Biochemist: The target is a Tetratrico peptide repeat group 5 domain-containing protein from Cellulomonas.

Target sequence: MTDERSAADADLATARRLLSEGGDDATDAAAEHADRAVQAYLELGDVPAAADVLWFLGRLDDSRGRTDDATRHLREAVEGFVVTHDDRADEVADELFALLRRTGQADRLQEFLTWRLWLVGTMSGEQERTAAAGRRRAP

Starting minibinder: SEEEERKKEAKKMYKALSKKFKRVIKRNIAYFIIFHGGDEEKALKFAKEQREIKKRLFKRFMKENDYVPDKIEDDEEEFEEFVKENLKKQ

Modelled complex:
Amino acid sequence: MTDERSAADADLATARRLLSEGGDDATDAAAEHADRAVQAYLELGDVPAAADVLWFLGRLDDSRGRTDDATRHLREAVEGFVVTHDDRADEVADELFALLRRTGQADRLQEFLTWRLWLVGTMSGEQERTAAAGRRRAP
Amino acid sequence: SEEEERKKEAKKMYKALSKKFKRVIKRNIAYFIIFHGGDEEKALKFAKEQREIKKRLFKRFMKENDYVPDKIEDDEEEFEEFVKENLKKQ
């Protein structure tokens, strides 16, 4: 585990602890730690870890009444899990749909559903082409 | 032959994509129904729109992989039945 990964893991752990403490100051500090963790995981190329923290941020933003930020972070988490073929994509999508329904964002719901289908279709095709290429090169 | 192996792999990819698209479309239909209530006409229209997107994605896949399936799937009835099943849960 690199020093950069250890720092990212520590930032995430701190963000989760601060959220459990509650209060406006702790919640703001949690968001700052989570933001650093997302950036660090992306620089490390660990997209599933970054998506997991974006999922946390989406929930945090929702609790703060920052609906636009919550929507953006949850969508980014879904994207990160889809492009890495991580089944958590479905669970995050469920939370995003619930947010859109609760906040009356009908136009964004249909846009997101259509976008997700295109994204999944594109990434699934790339995954299968990569696997097929690997099989042809096997000894 | 290399061509036979290529077509065999394209067929595997086609089947895998079909399965994935059906799963995602069914989830999208379920979410649409929950959000817009029990309006059957709107849900059937949405399902049709999702099916058309699937057709465009497969058209791209067939072009990119120089592959034509033995049978073109017709899943219109499957999605219409799924709409009706989910409306009963409303």

Structural biologist: All structures and effects on binding here are computed predictions, not measurements.

Biochemist: Is the interaction likely to be reinforced by Glu9→Leu in the binder's first helix?

Structural biologist: No, likely left as is. Glu9 grazes the target's Ala132, Arg135 and Arg136. Leucine rests against the first two, with no evident benefit, so the starting design remains the baseline.

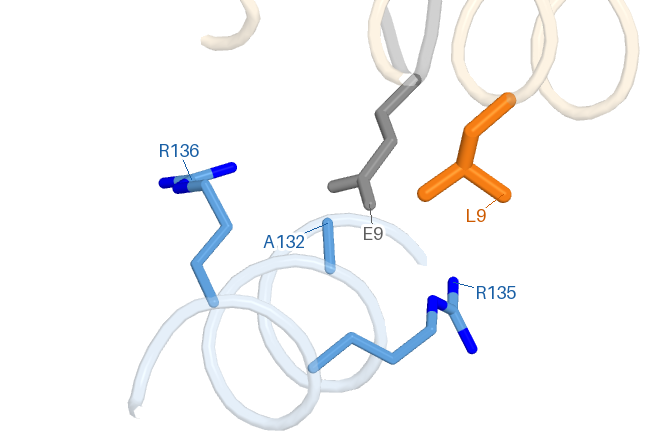
Glu9→Leu, with the old side chain gray, the new one orange, and target Ala132, Arg135 and Arg136 blue. Here and below, any dashes link polar atoms that lie close in one sampled model; the text goes by what most predictions agree on, which may be fewer bonds.

Biochemist: Are Arg27→Pro and Phe35→Asp together likely to strengthen binding?

Structural biologist: No, they probably weaken it greatly. In helix 1, Arg27 forms salt bridges with target Asp90 and Asp94, while Phe35 lies against target Arg101, Ala106 and Leu109. The mutant cannot be placed reliably. Proline may disrupt the helix and aspartate may spoil the nonpolar packing, but their effects can't be separated.

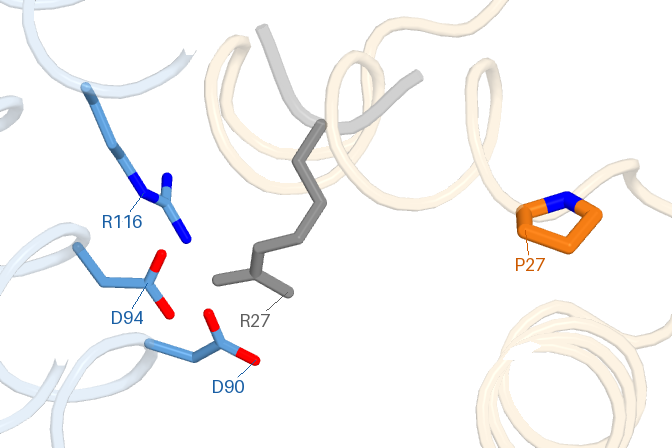
Arg27→Pro, overlaid on the baseline pose, with target Asp90, Asp94 and Arg116.

Biochemist: Does the mutant with Lys20→Val and Arg27→Tyr enhance binding?

Structural biologist: No, it reduces predicted binding. Lys20 in helix 1 hydrogen-bonds to target Ser124, whereas valine only brushes target Val120. Tyr27 hardly reaches the two target aspartates and has no positive charge to pair with them. Either loss could be responsible.

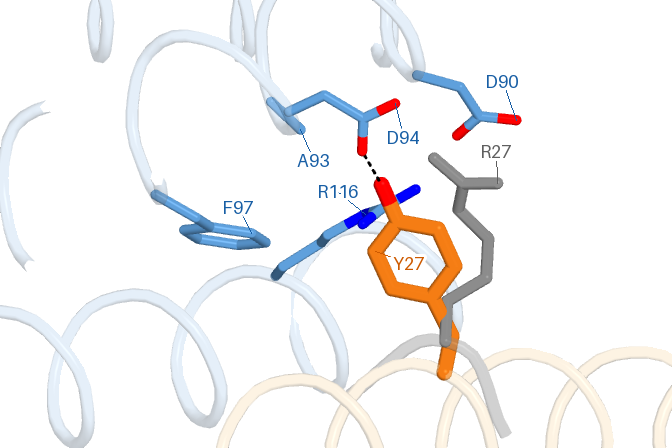
Arg27→Tyr with target Asp90, Asp94, Phe97 and Arg116.

Biochemist: Does Arg27→Met alone raise, lower or preserve binding?

Structural biologist: It lowers predicted binding sharply, leaving no dependable model of the complex. Methionine is long and flexible like arginine but cannot form salt bridges, which suggests that the target's aspartates call for a positive charge here.

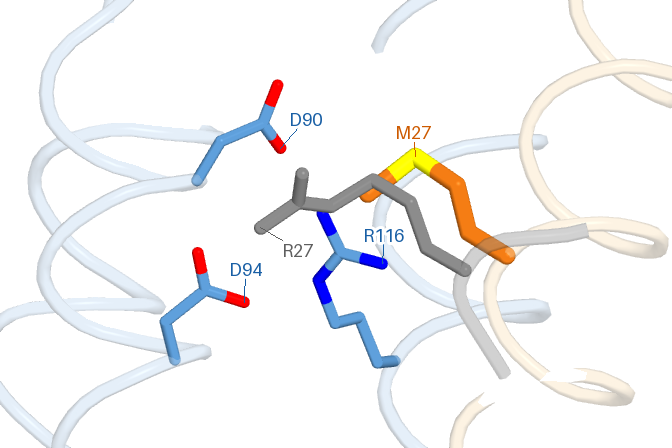
Arg27→Met with target Asp90, Asp94 and Arg116.

Biochemist: Is the Glu64→Lys mutant, in helix 2, worse at binding than the baseline?

Structural biologist: No, they're predicted to be comparable. A salt bridge to target Arg129 gives way to a faint contact with target Glu126. Binder Arg60 also loses its hydrogen bond to target Thr122, while binder Phe21 picks up target Leu117. That salt bridge appears dispensable.

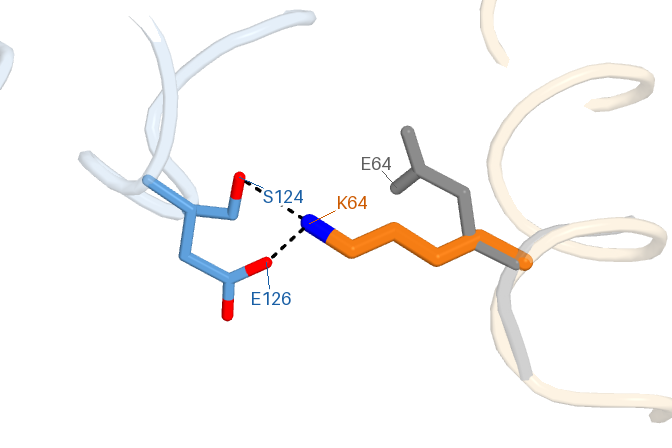
Glu64→Lys, with the old binder overlaid on the new pose, near target Ser124 and Glu126.

Biochemist: Is the interaction likely to be reinforced by Glu9→Val with Gln50→Phe?

Structural biologist: No, likely undermined. Val9 makes no lasting contact. In helix 2, Gln50 rests on target Leu117, and phenylalanine reaches both that and target Leu113; binder Phe21 gains Leu117 too. The added packing doesn't explain the decline, and neither change is isolated.

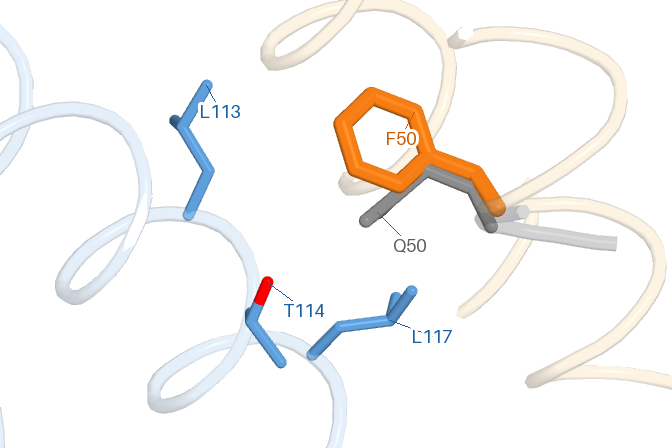
Gln50→Phe with target Leu113, Thr114 and Leu117.

Biochemist: Is Glu9→Leu with Met13→Lys likely to strengthen binding?

Structural biologist: No, probably neutral. Met13 in helix 1 sits against target Glu128 and Arg129. Neither new side chain holds a steady contact, though binder Phe21 again meets target Leu117. This end of the helix seems to contribute little.

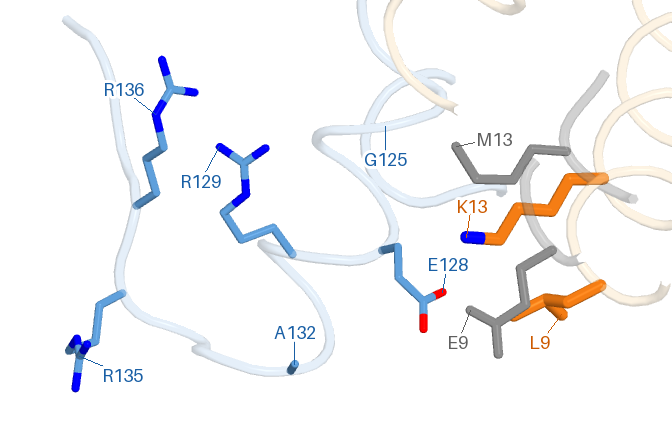
Met13→Lys and Glu9→Leu with target Glu128, Arg129, Ala132 and Arg135.

Biochemist: Does combining Asn28→Trp and Phe46→Tyr enhance binding?

Structural biologist: No, predicted binding falls steeply. Both original residues press on target Leu113, from helices 1 and 2 respectively, and Asn28 also hydrogen-bonds to its backbone. No convincing bound arrangement emerges for the mutant. Tryptophan may be too bulky for that spot, although tyrosine's hydroxyl could share the blame.

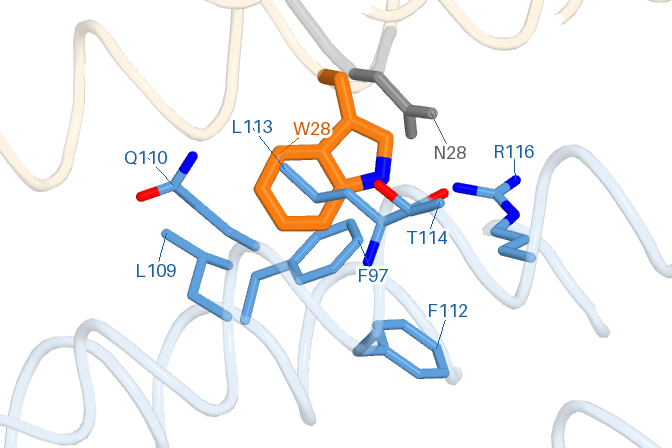
Asn28→Trp, overlaid on the baseline pose, with target Phe97, Leu109, Leu113 and Arg116.

Biochemist: Does Gln50→Leu raise, lower or preserve binding?

Structural biologist: It's expected to preserve it. Leucine keeps the contact with target Leu117, and binder Leu17 gains one with target Glu128. Making position 50 more hydrophobic brings no apparent advantage.

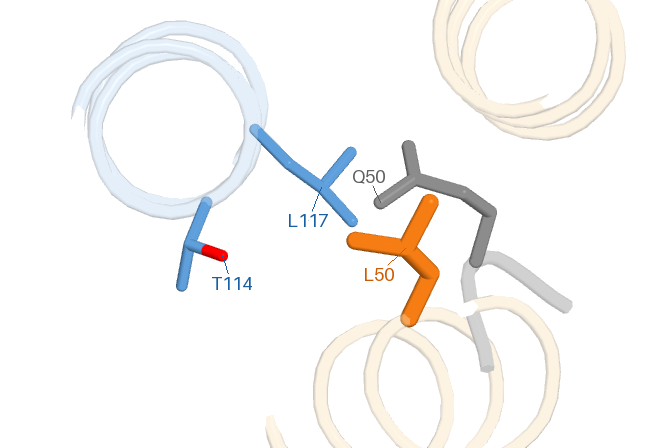
Gln50→Leu with target Thr114 and Leu117.

Biochemist: Is the Tyr31→Phe mutant worse at binding than the baseline?

Structural biologist: Yes, it's predicted to be worse. Tyr31 in helix 1 nestles against target Phe97 and Leu113 and hydrogen-bonds to target Asp94. With phenylalanine, the binder's placement becomes uncertain. Only the hydroxyl is removed, so its hydrogen bond probably matters.

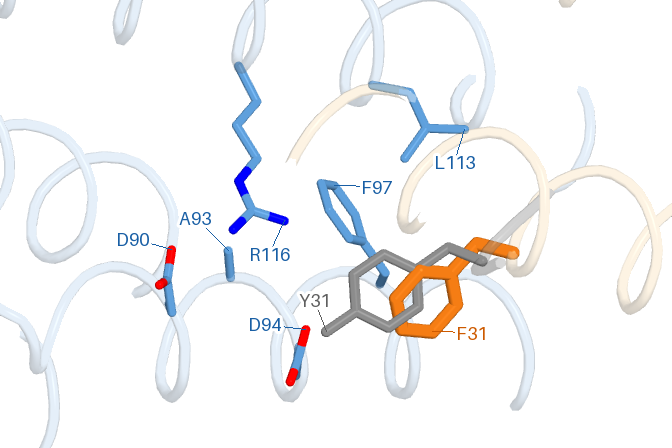
Tyr31→Phe with target Asp94, Phe97 and Leu113.

Biochemist: Is the interaction likely to be reinforced by Phe35→His and Arg60→Ala?

Structural biologist: No, likely undermined. Histidine retains target Arg101 and Leu109 but loses Ala106, and alanine in helix 2 gives up the hydrogen bond to target Thr122. That bond also disappears harmlessly with Glu64→Lys, so I suspect the smaller, more polar ring at 35, though the pair can't prove it.

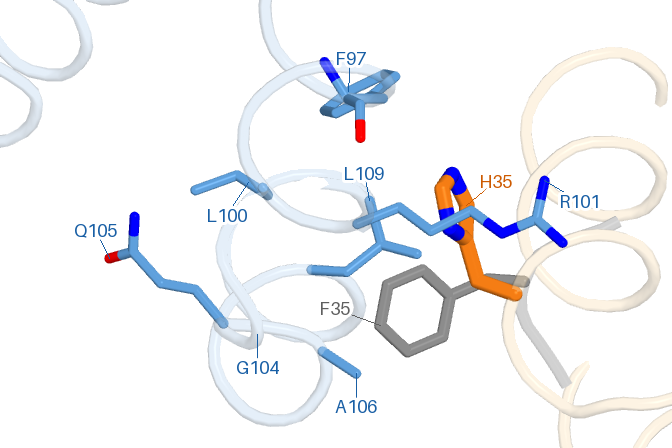
Phe35→His with target Arg101, Ala106 and Leu109.

Biochemist: Is His36→Gln likely to strengthen binding?

Structural biologist: No, probably neutral. His36 in helix 1 skims target Ala106 and Gln110, and glutamine skims only Ala106, while binder Phe35 adds a contact with target Leu100. Position 36 looks peripheral, and the baseline is still the starting design.

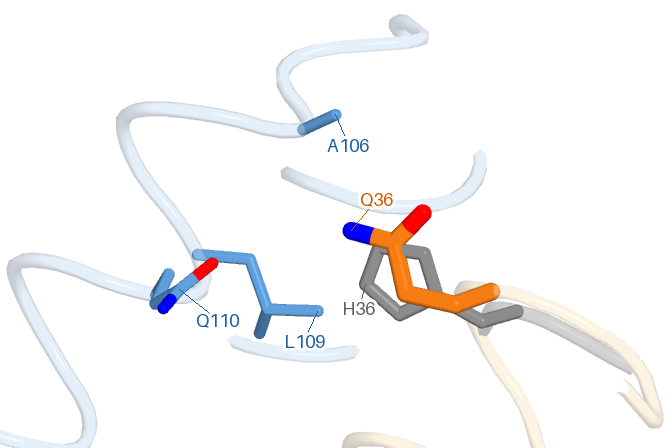
His36→Gln with target Ala106, Leu109 and Gln110.

Biochemist: Does the mutant with Phe21→Leu and Arg23→Tyr enhance binding?

Structural biologist: Yes, it enhances predicted binding, and both helix 1 changes enter the baseline. Phe21 rests on target Gly121, whereas leucine only grazes that and target Leu117. Tyr23 replaces a salt bridge to target Asp90 with a hydrogen bond and packing, while binder Arg60 loses its bond to target Thr122. Tyrosine may fit Asp90 more snugly, but neither change can be credited alone.

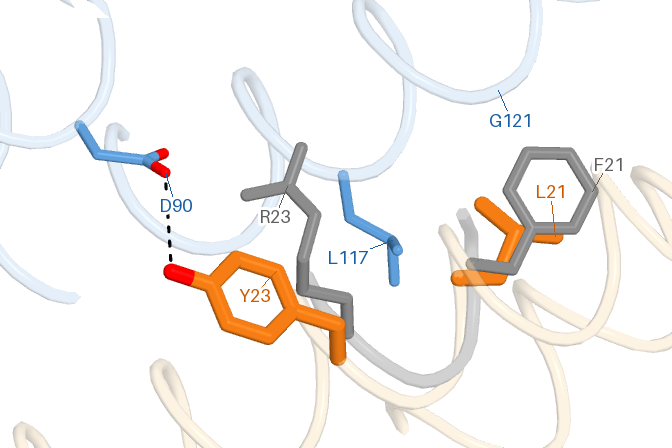
Phe21→Leu and Arg23→Tyr with target Asp90, Leu117 and Gly121.

Biochemist: Does Phe32→Tyr raise, lower or preserve binding?

Structural biologist: It preserves predicted binding, so Phe32 stays. This helix 1 ring leans on target Gln110, while tyrosine makes only glancing contact with that and target Leu113. The added hydroxyl seems to find no useful partner.

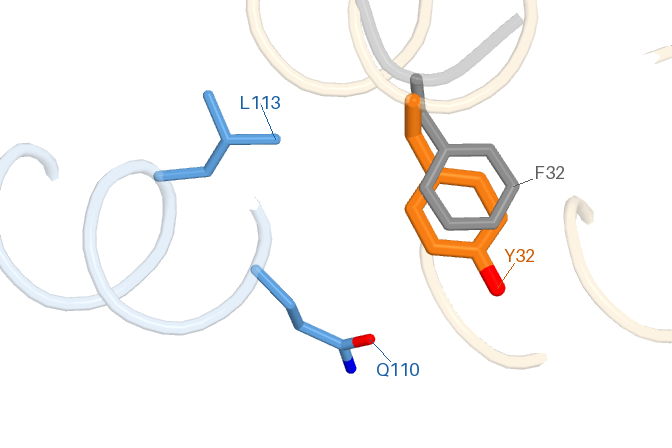
Phe32→Tyr with target Gln110 and Leu113.

Biochemist: Is the Arg60→Glu mutant worse at binding than the baseline?

Structural biologist: No, they're computed to be comparable. Arg60 still lies against target Thr122, and glutamate makes no consistent contact. Arginine stays, but tolerance of a reversed charge suggests it carries little weight.

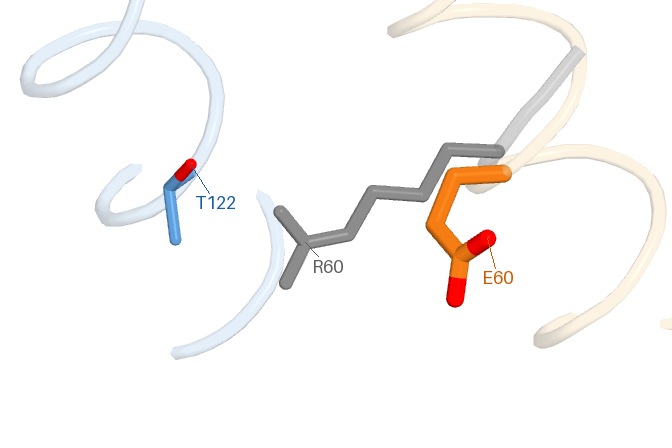
Arg60→Glu with target Thr122.

Biochemist: Is the interaction likely to be reinforced by Lys20→Arg?

Structural biologist: No, likely left as is. Both side chains lie along target Val120, and arginine trades the hydrogen bond to target Ser124 for a salt bridge to target Asp90. The exchange seems roughly even, and Lys20 is retained.

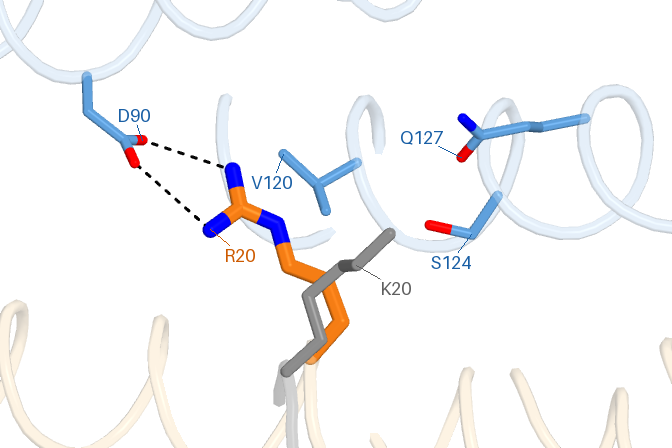
Lys20→Arg with target Asp90, Val120 and Ser124.

Biochemist: Is Arg27→Lys likely to strengthen binding?

Structural biologist: Yes, likely, and it joins the baseline. By now Arg27 pairs with target Asp94 but also sits close to the target's positive Arg116. Lysine keeps the salt bridge without that close approach. It plausibly eases repulsion while supplying the charge that proline, tyrosine and methionine lack.

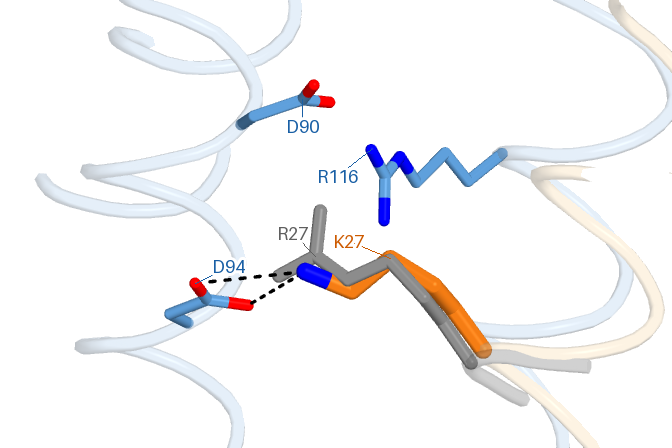
Arg27→Lys with target Asp90, Asp94 and Arg116.

Biochemist: Does the Phe32→Ile mutant enhance binding?

Structural biologist: Yes, it enhances modelled binding and becomes the baseline. Phe32 now only brushes target Gln110 and Leu113, whereas isoleucine settles against Leu113. Elsewhere, binder Phe35 gains target Phe97, binder Ile53 gains target Thr114, and binder Glu49 hydrogen-bonds to Gln110. A compact, branched side chain may let both helices seat better than either aromatic ring does.

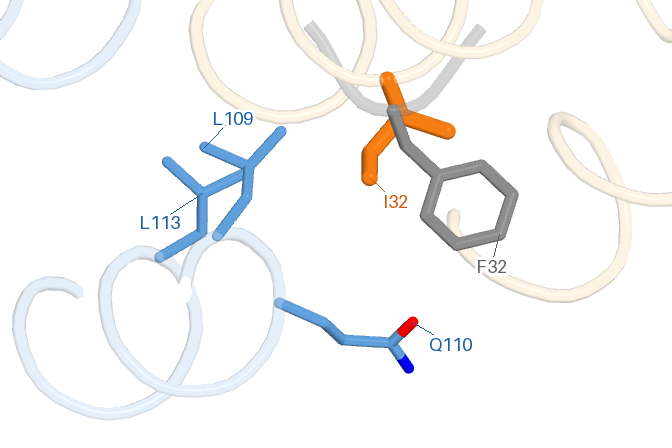
Phe32→Ile with target Leu109, Gln110 and Leu113.

Biochemist: Do Ile53→Leu and Arg56→Trp raise, lower or preserve binding?

Structural biologist: They're predicted to preserve it, and neither is kept. In helix 2, Leu53 holds on to target Leu117 and Trp118 but loses Thr114. Arg56 lies against Trp118, which the new tryptophan scarcely reaches, so the larger ring apparently adds no useful stacking.

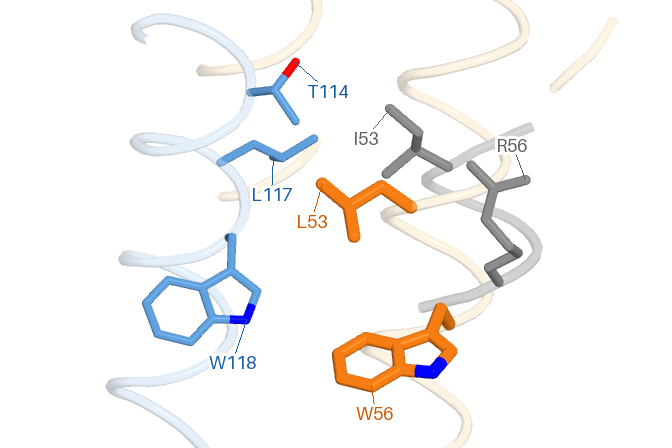
Ile53→Leu and Arg56→Trp with target Thr114, Leu117 and Trp118.

Biochemist: Which design is best overall?

Structural biologist: The one carrying Phe21→Leu, Arg23→Tyr, Arg27→Lys and Phe32→Ile. It is predicted to bind far better than the start, with a confidently modelled interface.

Final sequence: SEEEERKKEAKKMYKALSKKLKYVIKKNIAYIIIFHGGDEEKALKFAKEQREIKKRLFKRFMKENDYVPDKIEDDEEEFEEFVKENLKKQ

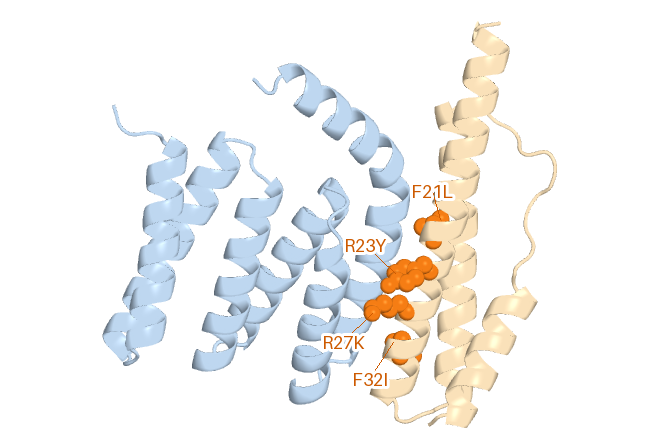
The final complex, with the target pale blue, the binder pale orange and the side chains that differ from the start as orange spheres.

Biochemist: What does this target want from a binder?

Structural biologist: The predictions favor polar partners for its aspartates: a positive charge at binder position 27, preferably lysine, and the hydroxyl of binder Tyr31, both facing target Asp94. Binder Tyr23 bonds to target Asp90, though its benefit is seen only alongside Leu21.

They also favor close nonpolar packing. Binder Ile32 and Phe46 meet target Leu113, whose backbone hydrogen-bonds to the binder's small Asn28. Binder Phe35 covers the patch around target Phe97, Ala106 and Leu109, while binder Val24, Ile25, Ile53 and Leu57 cover the region of target Leu117 and Trp118.

The changes at binder positions 13, 36 and 64, like Glu9→Leu and Arg60→Glu, make little predicted difference. The predictions argue against an uncharged residue at 27 or losing the hydroxyl at 31. Less certainly, because the evidence comes from paired changes, they disfavor polar residues at 35 and bulky aromatics at 28 or 50.